# Reading mutations in a minibinder for a Eubacteriales surface lipoprotein

Target, a Eubacteriales surface lipoprotein or one domain of it: MTEIESAREYIEDVFADIRQARETYPFIEATLLPTVNPEPIQLKVVAVNKSLLERTHAKCEDFVGPYSRELKIIVPFDYKKVGCKVYGGKWIDTKLVKEEYQHFNGKRKDGCYLFCVGVPESFPQMENVILENIRTAEKMLIAYELYQTGETRSLELNAYSHGTKGINEYAKDKKRYKGK

Starting binder, 65 residues: MVKDLPLEERVRRYKKNMQKAVDAAIEKNKGTFEVSFSELEEFGLDVDTFMDIYEEVMEEEKRKQ

Co-folded model of the target and the binder:
């Protein structure tokens, strides 16, 4: 397979996954190189569920304030195997969040954290890795917000990180996500 | 409405927009250009058509080098 054919296949796969993911998360945009040398596609995301926007008549701008849902995503060439690199949550205060609750793999110089959006075994099992990685990041952002505003006493990130299967099962068949 | 135009005209206009974005990115030495999925929806273009346009633009830029 030539390098051009491999680059086309990768871009087509990513764009197909984005179009499907936009059915749930309408605010996904991509960037590409203007040259023949491929690099991983980068995404700009606002992790807001479409059904929430419709029910509340909220706008994207309502979710980029102090508890911003903005994400930056790097999509590796083998993202279906290893997952995406999902960055966000500049507002997360590590002084308020106990160290055992911090599920981050690093911090960029722009202040974004690298979210732990899955375990290595989970990514090949996902039908749409981009969609599921965004869904997990949204749940993490919501959980941190509720914790930092004092609405919850504990941080249940393990349930969100590993519980997306259960939530997807209910949402797919007959029920909306709990609370939304 | 762009979506109401014949496909050939929609492709031509979208390609022109992409060429401008690519040229601007190269001129500014930015390395990337943004792809708007809202613009793709506005033009009514599928992924295969987008890829054909993208490959044409990349090939044309390669020949300029």
């Amino acid at each position: 397979m030539t390098e051009i054919e491999s680059a086309r296949e990768y871009i087509e796969d990513v764009f197909a996954d984005i179009r499907q993911a936009r059915e749930t998360y309408p605010f996904i945009e991509a960037t590409l190189l203007p040259t023949v040398n491929p690099e991983p596609i980068q995404l700009k995301v606002v992790a807001v569920n479409k059904s929430l926007l419709e029910r509340t008549h909220a706008k994207c701008e309502d979710f980029v304030g102090p508890y911003s849902r903005e994400l930056k995503i790097i999509v590796p060439f083998d993202y279906k195997k290893v997952g995406c690199k999902v960055y966000g949550g500049k507002w997360i205060d590590t002084k308020l969040v106990k160290e055992e609750y911090q599920h981050f793999n690093g911090k960029r110089k722009d202040g974004c954290y690298l979210f732990c959006v899955g375990v290595p075994e989970s990514f090949p099992q996902m039908e749409n890795v981009i969609l599921e990685n965004i869904r997990t990041a949204e749940k993490m952002l919501i959980a941190y917000e509720l914790y930092q505003t004092g609405e919850t006493r504990s941080l249940e990130l393990n349930a969100y990180s590993h519980g997306t299967k259960g939530i997807n099962e209910y949402a797919k068949d007959k029920k909306r996500y709990k609370g939304k | 409405m762009v979506k109401d135009l014949p496909l050939e005209e929609r492709v031509r206009r979208y390609k022109k927009n992409m060429q401008k974005a690519v040229d601007a990115a190269i001129e500014k030495n930015k390395g990337t250009f943004e792809v708007s999925f809202s613009e793709l929806e506005e033009f009514g273009l599928d992924v295969d058509t987008f890829m054909d346009i993208y490959e044409e633009v990349m090939e044309e830029e390669k020949r300029k080098q």

The target site combines a helix, where Ile11 and Phe15 lie among the charged Arg8, Glu12, Arg19 and Arg22, with a strand leading into the Leu32–Val36 loop. The binder pairs backbone to backbone with target Ala30 and Leu32, while its second and third helices face the target helix.

All structures and binding outcomes here are computed, not measured. Each variant is compared with the reference, the best design so far. Mutations are always in the binder, and target residues are labelled as such.

## 1. Val47Leu/Glu55Asp

In the third helix, Val47 rests against target Glu12 and Phe15, and Glu55 forms a salt bridge with target Arg8. For this variant, predicted affinity declines. No reliable binding arrangement emerges. Leucine may fit poorly, or the shorter aspartate may not reach the arginine.

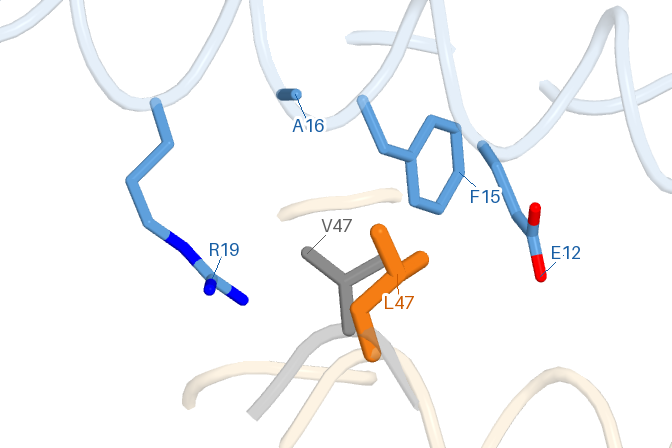
Val47Leu near target Glu12, Phe15, Ala16 and Arg19, with the old side chain gray, the new one orange and target residues blue. Here and below, any dashes link polar atoms that lie close in one sampled model; the text goes by what most predictions agree on, which may be fewer bonds.

## 2. Asp46Ile/Met58Leu

Loop residue Asp46 grazes target Arg19, while Met58, in the third helix, lies against target Thr35 and Val36. Per the model, the pair probably impairs recognition severely. The binder's placement is uncertain, so contacts cannot explain why.

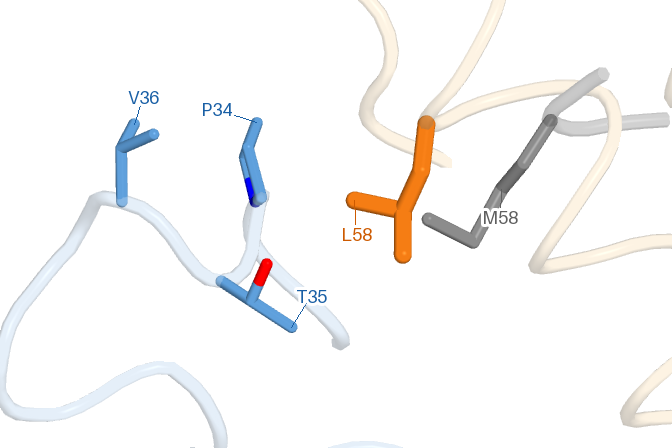
Met58Leu near target Pro34, Thr35 and Val36.

## 3. Ile26Val/Ser38Glu/Glu55Ile

Ile26, in the first helix, meets target Pro34. Ser38, in the second, brushes target Arg22 and Glu29, and Glu55 pairs with target Arg8. Predicted affinity is higher, and this variant becomes the reference.

Val26 keeps the proline contact, and Glu38 only skims target Arg22. Ile55 gives up the salt bridge to lie against target Met1 and Glu5, while binder Tyr54 gains target Ile4. Nonpolar packing may suit this end of the target helix, though no mutation is tested alone.

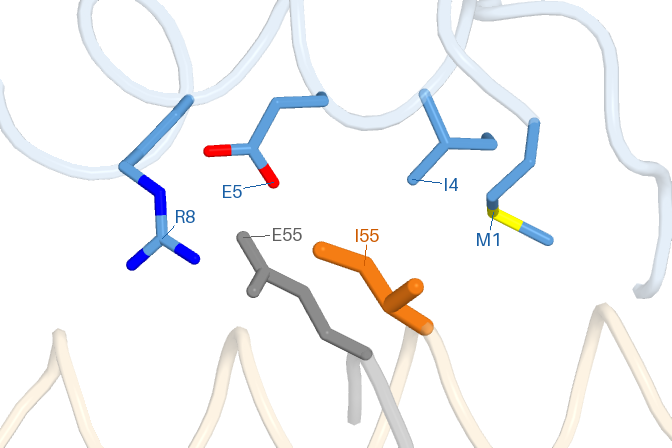
Glu55Ile near target Met1, Ile4, Glu5 and Arg8.

## 4. Val22Leu/Phe37Tyr/Val47Thr

Val22, in the first helix, lightly contacts target Pro34. Phe37, in the second, nestles among target Phe15, Ile18, Arg19 and Arg22, and Val47 meets target Glu12 and Phe15. On this prediction, binding would be much weaker. The complex cannot be modelled reliably, but adding two hydroxyls beside target Phe15 could bury polar groups without partners.

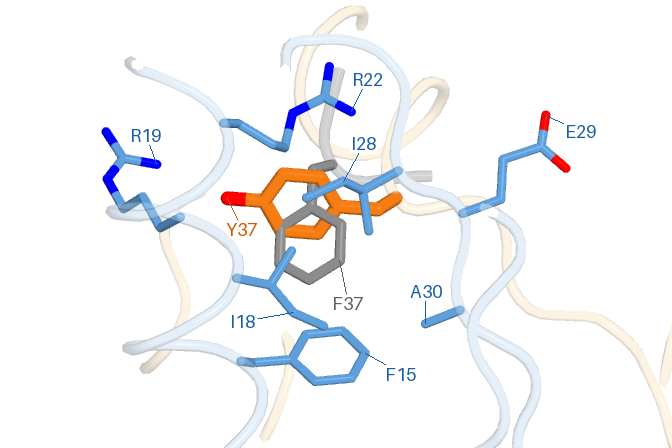
Phe37Tyr near target Phe15, Ile18, Arg19, Arg22 and Ala30.

## 5. Phe50Met/Met58Lys

Both positions are in the third helix, with Phe50 against target Phe15 and Met58 now against target Pro34. The bottom line is far poorer predicted binding, with no dependable placement. Losing an aromatic partner for target Phe15, or bringing charge to a largely nonpolar loop, could be responsible.

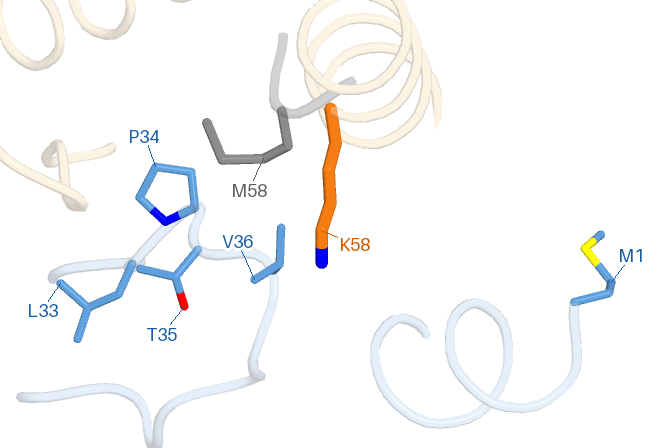
Met58Lys near target Leu33, Pro34, Thr35 and Val36.

## 6. Val47Ala/Met51Ala

Val47 sits against target Glu12 and Phe15, and Met51, a helical turn later, against target Arg8 and Ile11. These mutations are expected to strengthen the complex, and both enter the reference.

Each alanine keeps its predecessor's partners, with Ala47 adding target Ala16 and Ala51 adding target Glu12. Smaller, helix-favoring side chains plausibly let the two helices settle closer.

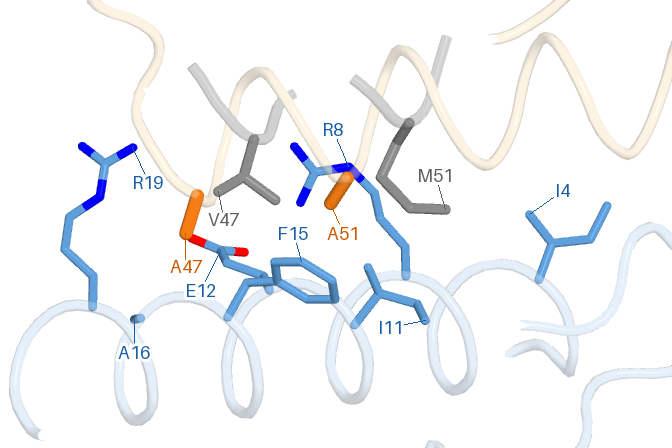
Val47Ala and Met51Ala near target Arg8, Ile11, Glu12, Phe15 and Ala16.

## 7. Gly31Ala/Leu45Gly/Asp52Ala

Loop residue Gly31 skims target Leu32–Pro34. In another loop, the Leu45 backbone hydrogen-bonds to target Arg19, and Asp52, in the third helix, forms a salt bridge with target Arg8. Computed affinity falls sharply, and no clear binding mode remains. Removing one glycine and introducing another may disturb both loops, on top of the lost charge pair.

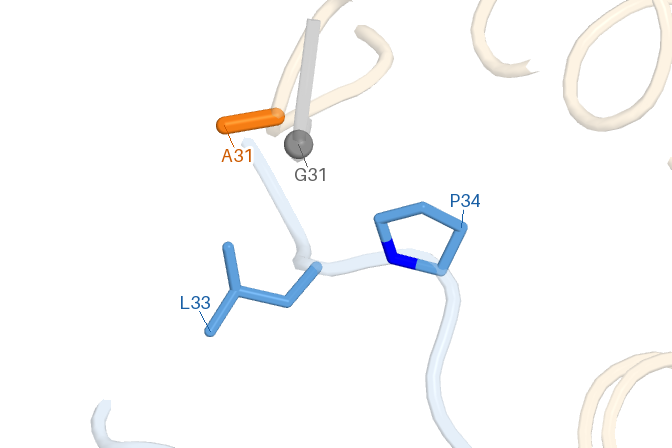
Gly31Ala near target Leu33 and Pro34.

## 8. Phe33Val/Ala47Gly/Asp48Asn

Phe33 pairs its backbone with target Leu32 and covers target Leu32–Pro34. Ala47 meets target Glu12, Phe15 and Ala16, and Asp48 bridges to target Arg8 while lying near target Glu12. The model suggests greatly impaired recognition and cannot settle on a placement. Valine offers less nonpolar surface, and glycine may loosen the third helix.

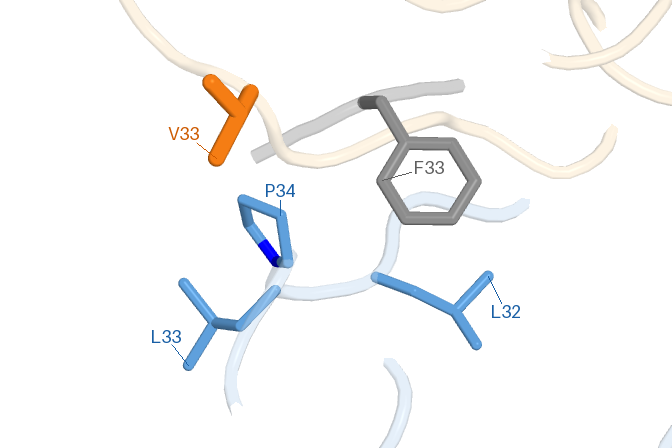
Phe33Val near target Leu32, Leu33 and Pro34, with the variant laid onto the reference pose.

## 9. Leu40Arg/Glu41Asp

In the second helix, Leu40 makes only slight contact with target Phe15, and Glu41 with target Arg19. Predicted affinity is far lower than the reference's. No trustworthy complex emerges, and such light contacts explain little. Leucine may support the binder's own fold.

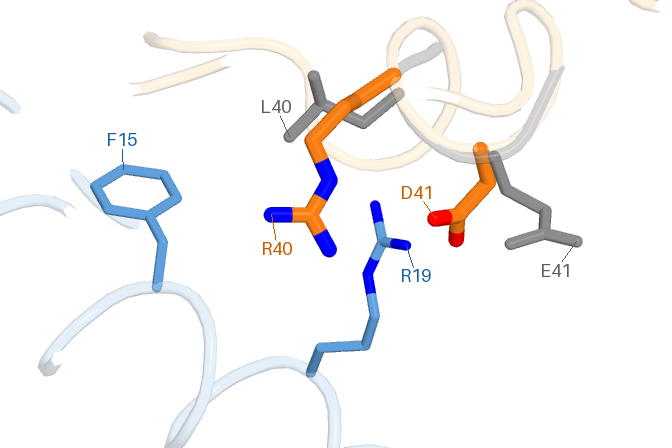
Leu40Arg and Glu41Asp near target Phe15 and Arg19, with the variant laid onto the reference pose.

## 10. Val22Ser/Tyr54Glu/Glu59Gln

Val22 rests on target Pro34. In the third helix, Tyr54 lies against target Ile11 and Leu32, and Glu59 grazes target Ile4. Binding is predicted to be much weaker, with the arrangement unresolved. Putting polar side chains at two hydrophobic contacts is the likely cost.

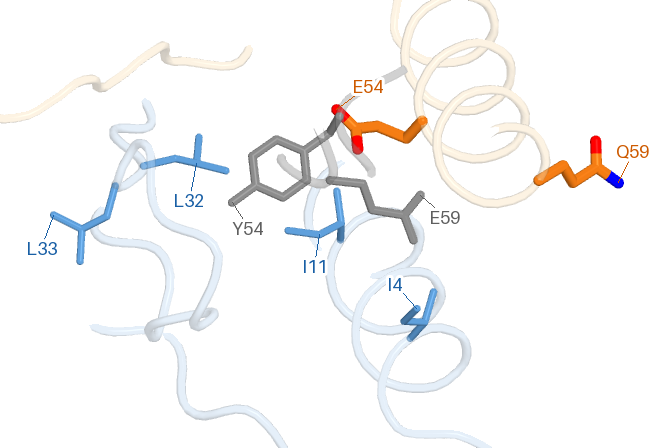
Tyr54Glu and Glu59Gln near target Ile4, Ile11, Leu32 and Leu33, with the variant laid onto the reference pose.

## 11. Gly31Asp/Glu38Asn

Gly31 borders target Leu32–Pro34, and Glu38 now forms a salt bridge with target Arg22. The upshot is poorer predicted binding. Asn38 retains a hydrogen bond to the arginine. Asp31 stays peripheral, but neighboring binder Thr32 loses target Leu33, so replacing the flexible glycine may shift the loop.

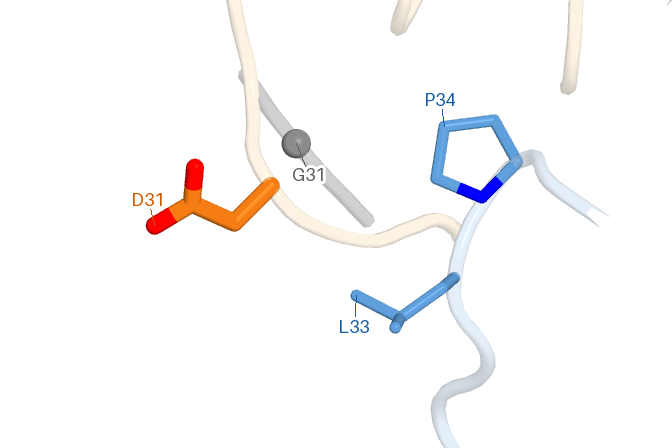
Gly31Asp near target Leu33 and Pro34.

## 12. Glu38Ser/Lys62Arg/Gln65Glu

Glu38 pairs with target Arg22. Lys62, late in the third helix, leans on target Val36, which the terminal Gln65 just reaches. The complex is expected to be about as strong as before, and the reference stays.

Arg62 keeps its contact, Glu65 has no stable partner, and Ser38 loses the salt bridge. That bridge appears dispensable, pointing tentatively to Gly31Asp as the problem in variant 11.

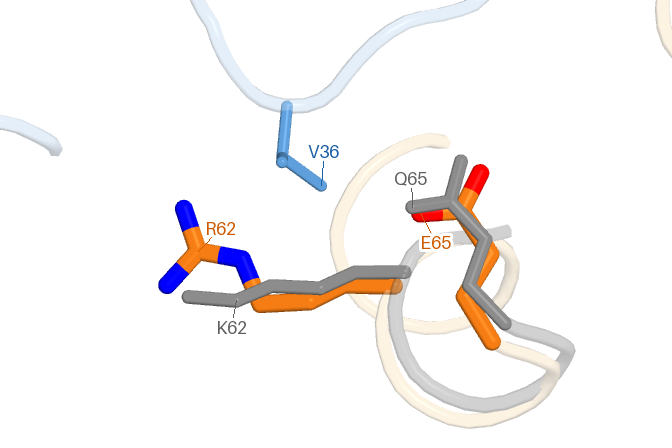
Lys62Arg and Gln65Glu near target Val36.

## 13. Ala47Glu/Asp52Asn

Ala47 contacts target Glu12, Phe15 and Ala16, while Asp52 pairs with target Arg8. Predicted affinity holds steady, so neither mutation is kept.

Glu47 preserves those contacts and adds a salt bridge to target Arg19, whereas Asn52 merely brushes target Arg8. One charge pair may offset the other. Position 47 evidently can hold a longer side chain, so size alone does not explain its behavior.

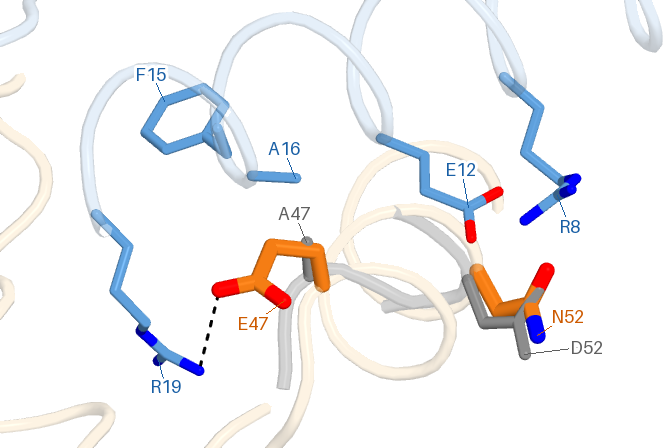
Ala47Glu and Asp52Asn near target Arg8, Glu12, Phe15, Ala16 and Arg19.

## 14. Leu45Asp/Asp48Phe

Leu45 hydrogen-bonds through its backbone to target Arg19, and Asp48 sits between target Arg8 and Glu12. Per the model, recognition probably suffers greatly, and the binder has no well-defined placement. Leucine may be needed to shape its loop, or a bulky ring may fit poorly among these charges.

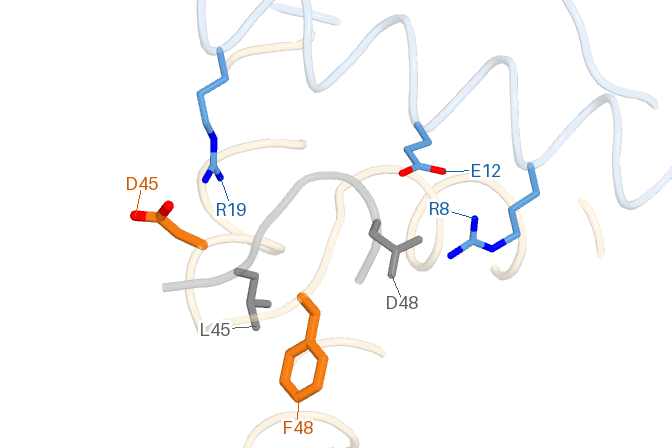
Leu45Asp and Asp48Phe near target Arg8, Glu12 and Arg19, with the variant laid onto the reference pose.

## 15. Phe33Val/Phe37Tyr/Phe50Glu

Phe33 covers target Leu32–Pro34, Phe37 meets target Phe15, Ile18, Arg22 and Ala30, and Phe50 contacts target Ile11 and Phe15. Computed affinity is far below the reference's.

Val33 hardly reaches the loop and loses the backbone hydrogen bond. Tyr37 loses target Ile18 and Arg22, and Glu50 loses target Ile11. Both gain polar interactions with target Arg19, but these apparently cannot replace the hydrophobic packing.

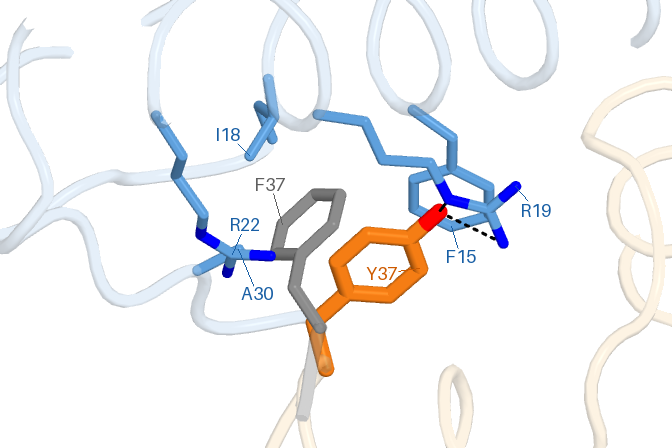
Phe37Tyr near target Phe15, Ile18, Arg19, Arg22 and Ala30, with the old binder laid onto the new pose.

## 16. Asp48Lys/Met58Ala

Asp48 forms a salt bridge with target Arg8 but lies close to the like-charged target Glu12. Met58 rests against target Pro34. On this prediction, binding would be stronger, making this variant the reference.

Lys48 lies along target Glu12, giving up the bridge but presumably relieving repulsion. Ala58 meets target Thr35 and Val36, and binder Phe50 regains target Leu32. A small residue at 58 may let the loop approach more easily than leucine or lysine would, though either mutation could supply the gain.

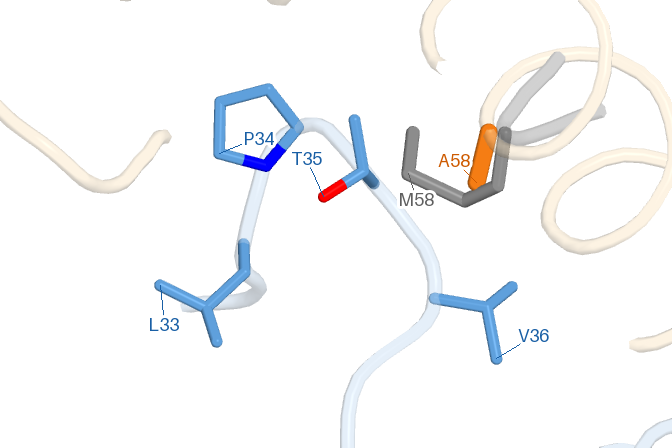
Met58Ala near target Leu33, Pro34, Thr35 and Val36.

## What this target wants

Variant 16 is the best design overall, with a confidently modelled interface and far better predicted binding than the start. It carries Ile26Val/Ser38Glu/Val47Ala/Asp48Lys/Met51Ala/Glu55Ile/Met58Ala.

Final binder: MVKDLPLEERVRRYKKNMQKAVDAAVEKNKGTFEVSFEELEEFGLDAKTFADIYIEVAEEEKRKQ

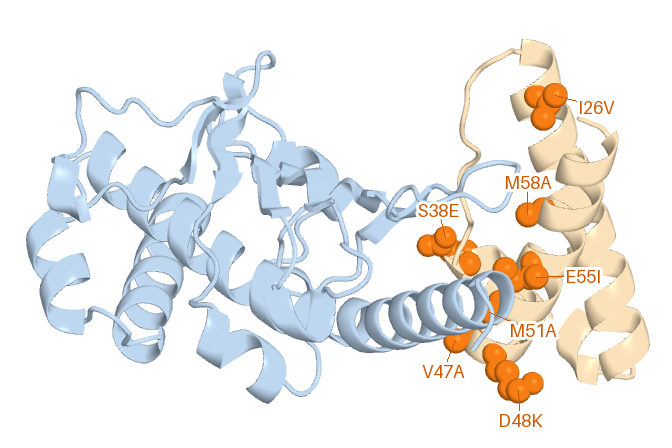
The final complex, with the target pale blue, the binder pale orange and side chains that differ from the start as orange spheres.

The predictions favor an aromatic core of binder Phe33, Phe37, Phe50 and Tyr54 over target Ile11, Phe15, Ile18 and Leu32. Beside it, binder residues 33 and 35 pair with the target backbone, and Val22 and Val26 cover target Pro34. Along the binder's third helix, they favor alanine at 47, 51 and 58, isoleucine at 55, and lysine at 48, facing target Glu12.

Binder Glu38, Glu41 and Asp52 form salt bridges with target Arg22, Arg19 and Arg8, respectively, but individual bridges seem to matter less than packing. The predictions argue against shrinking the aromatics or making them more polar, and against replacing binder Gly31, Leu40 or Leu45. Because every variant combines mutations, these preferences remain inferences.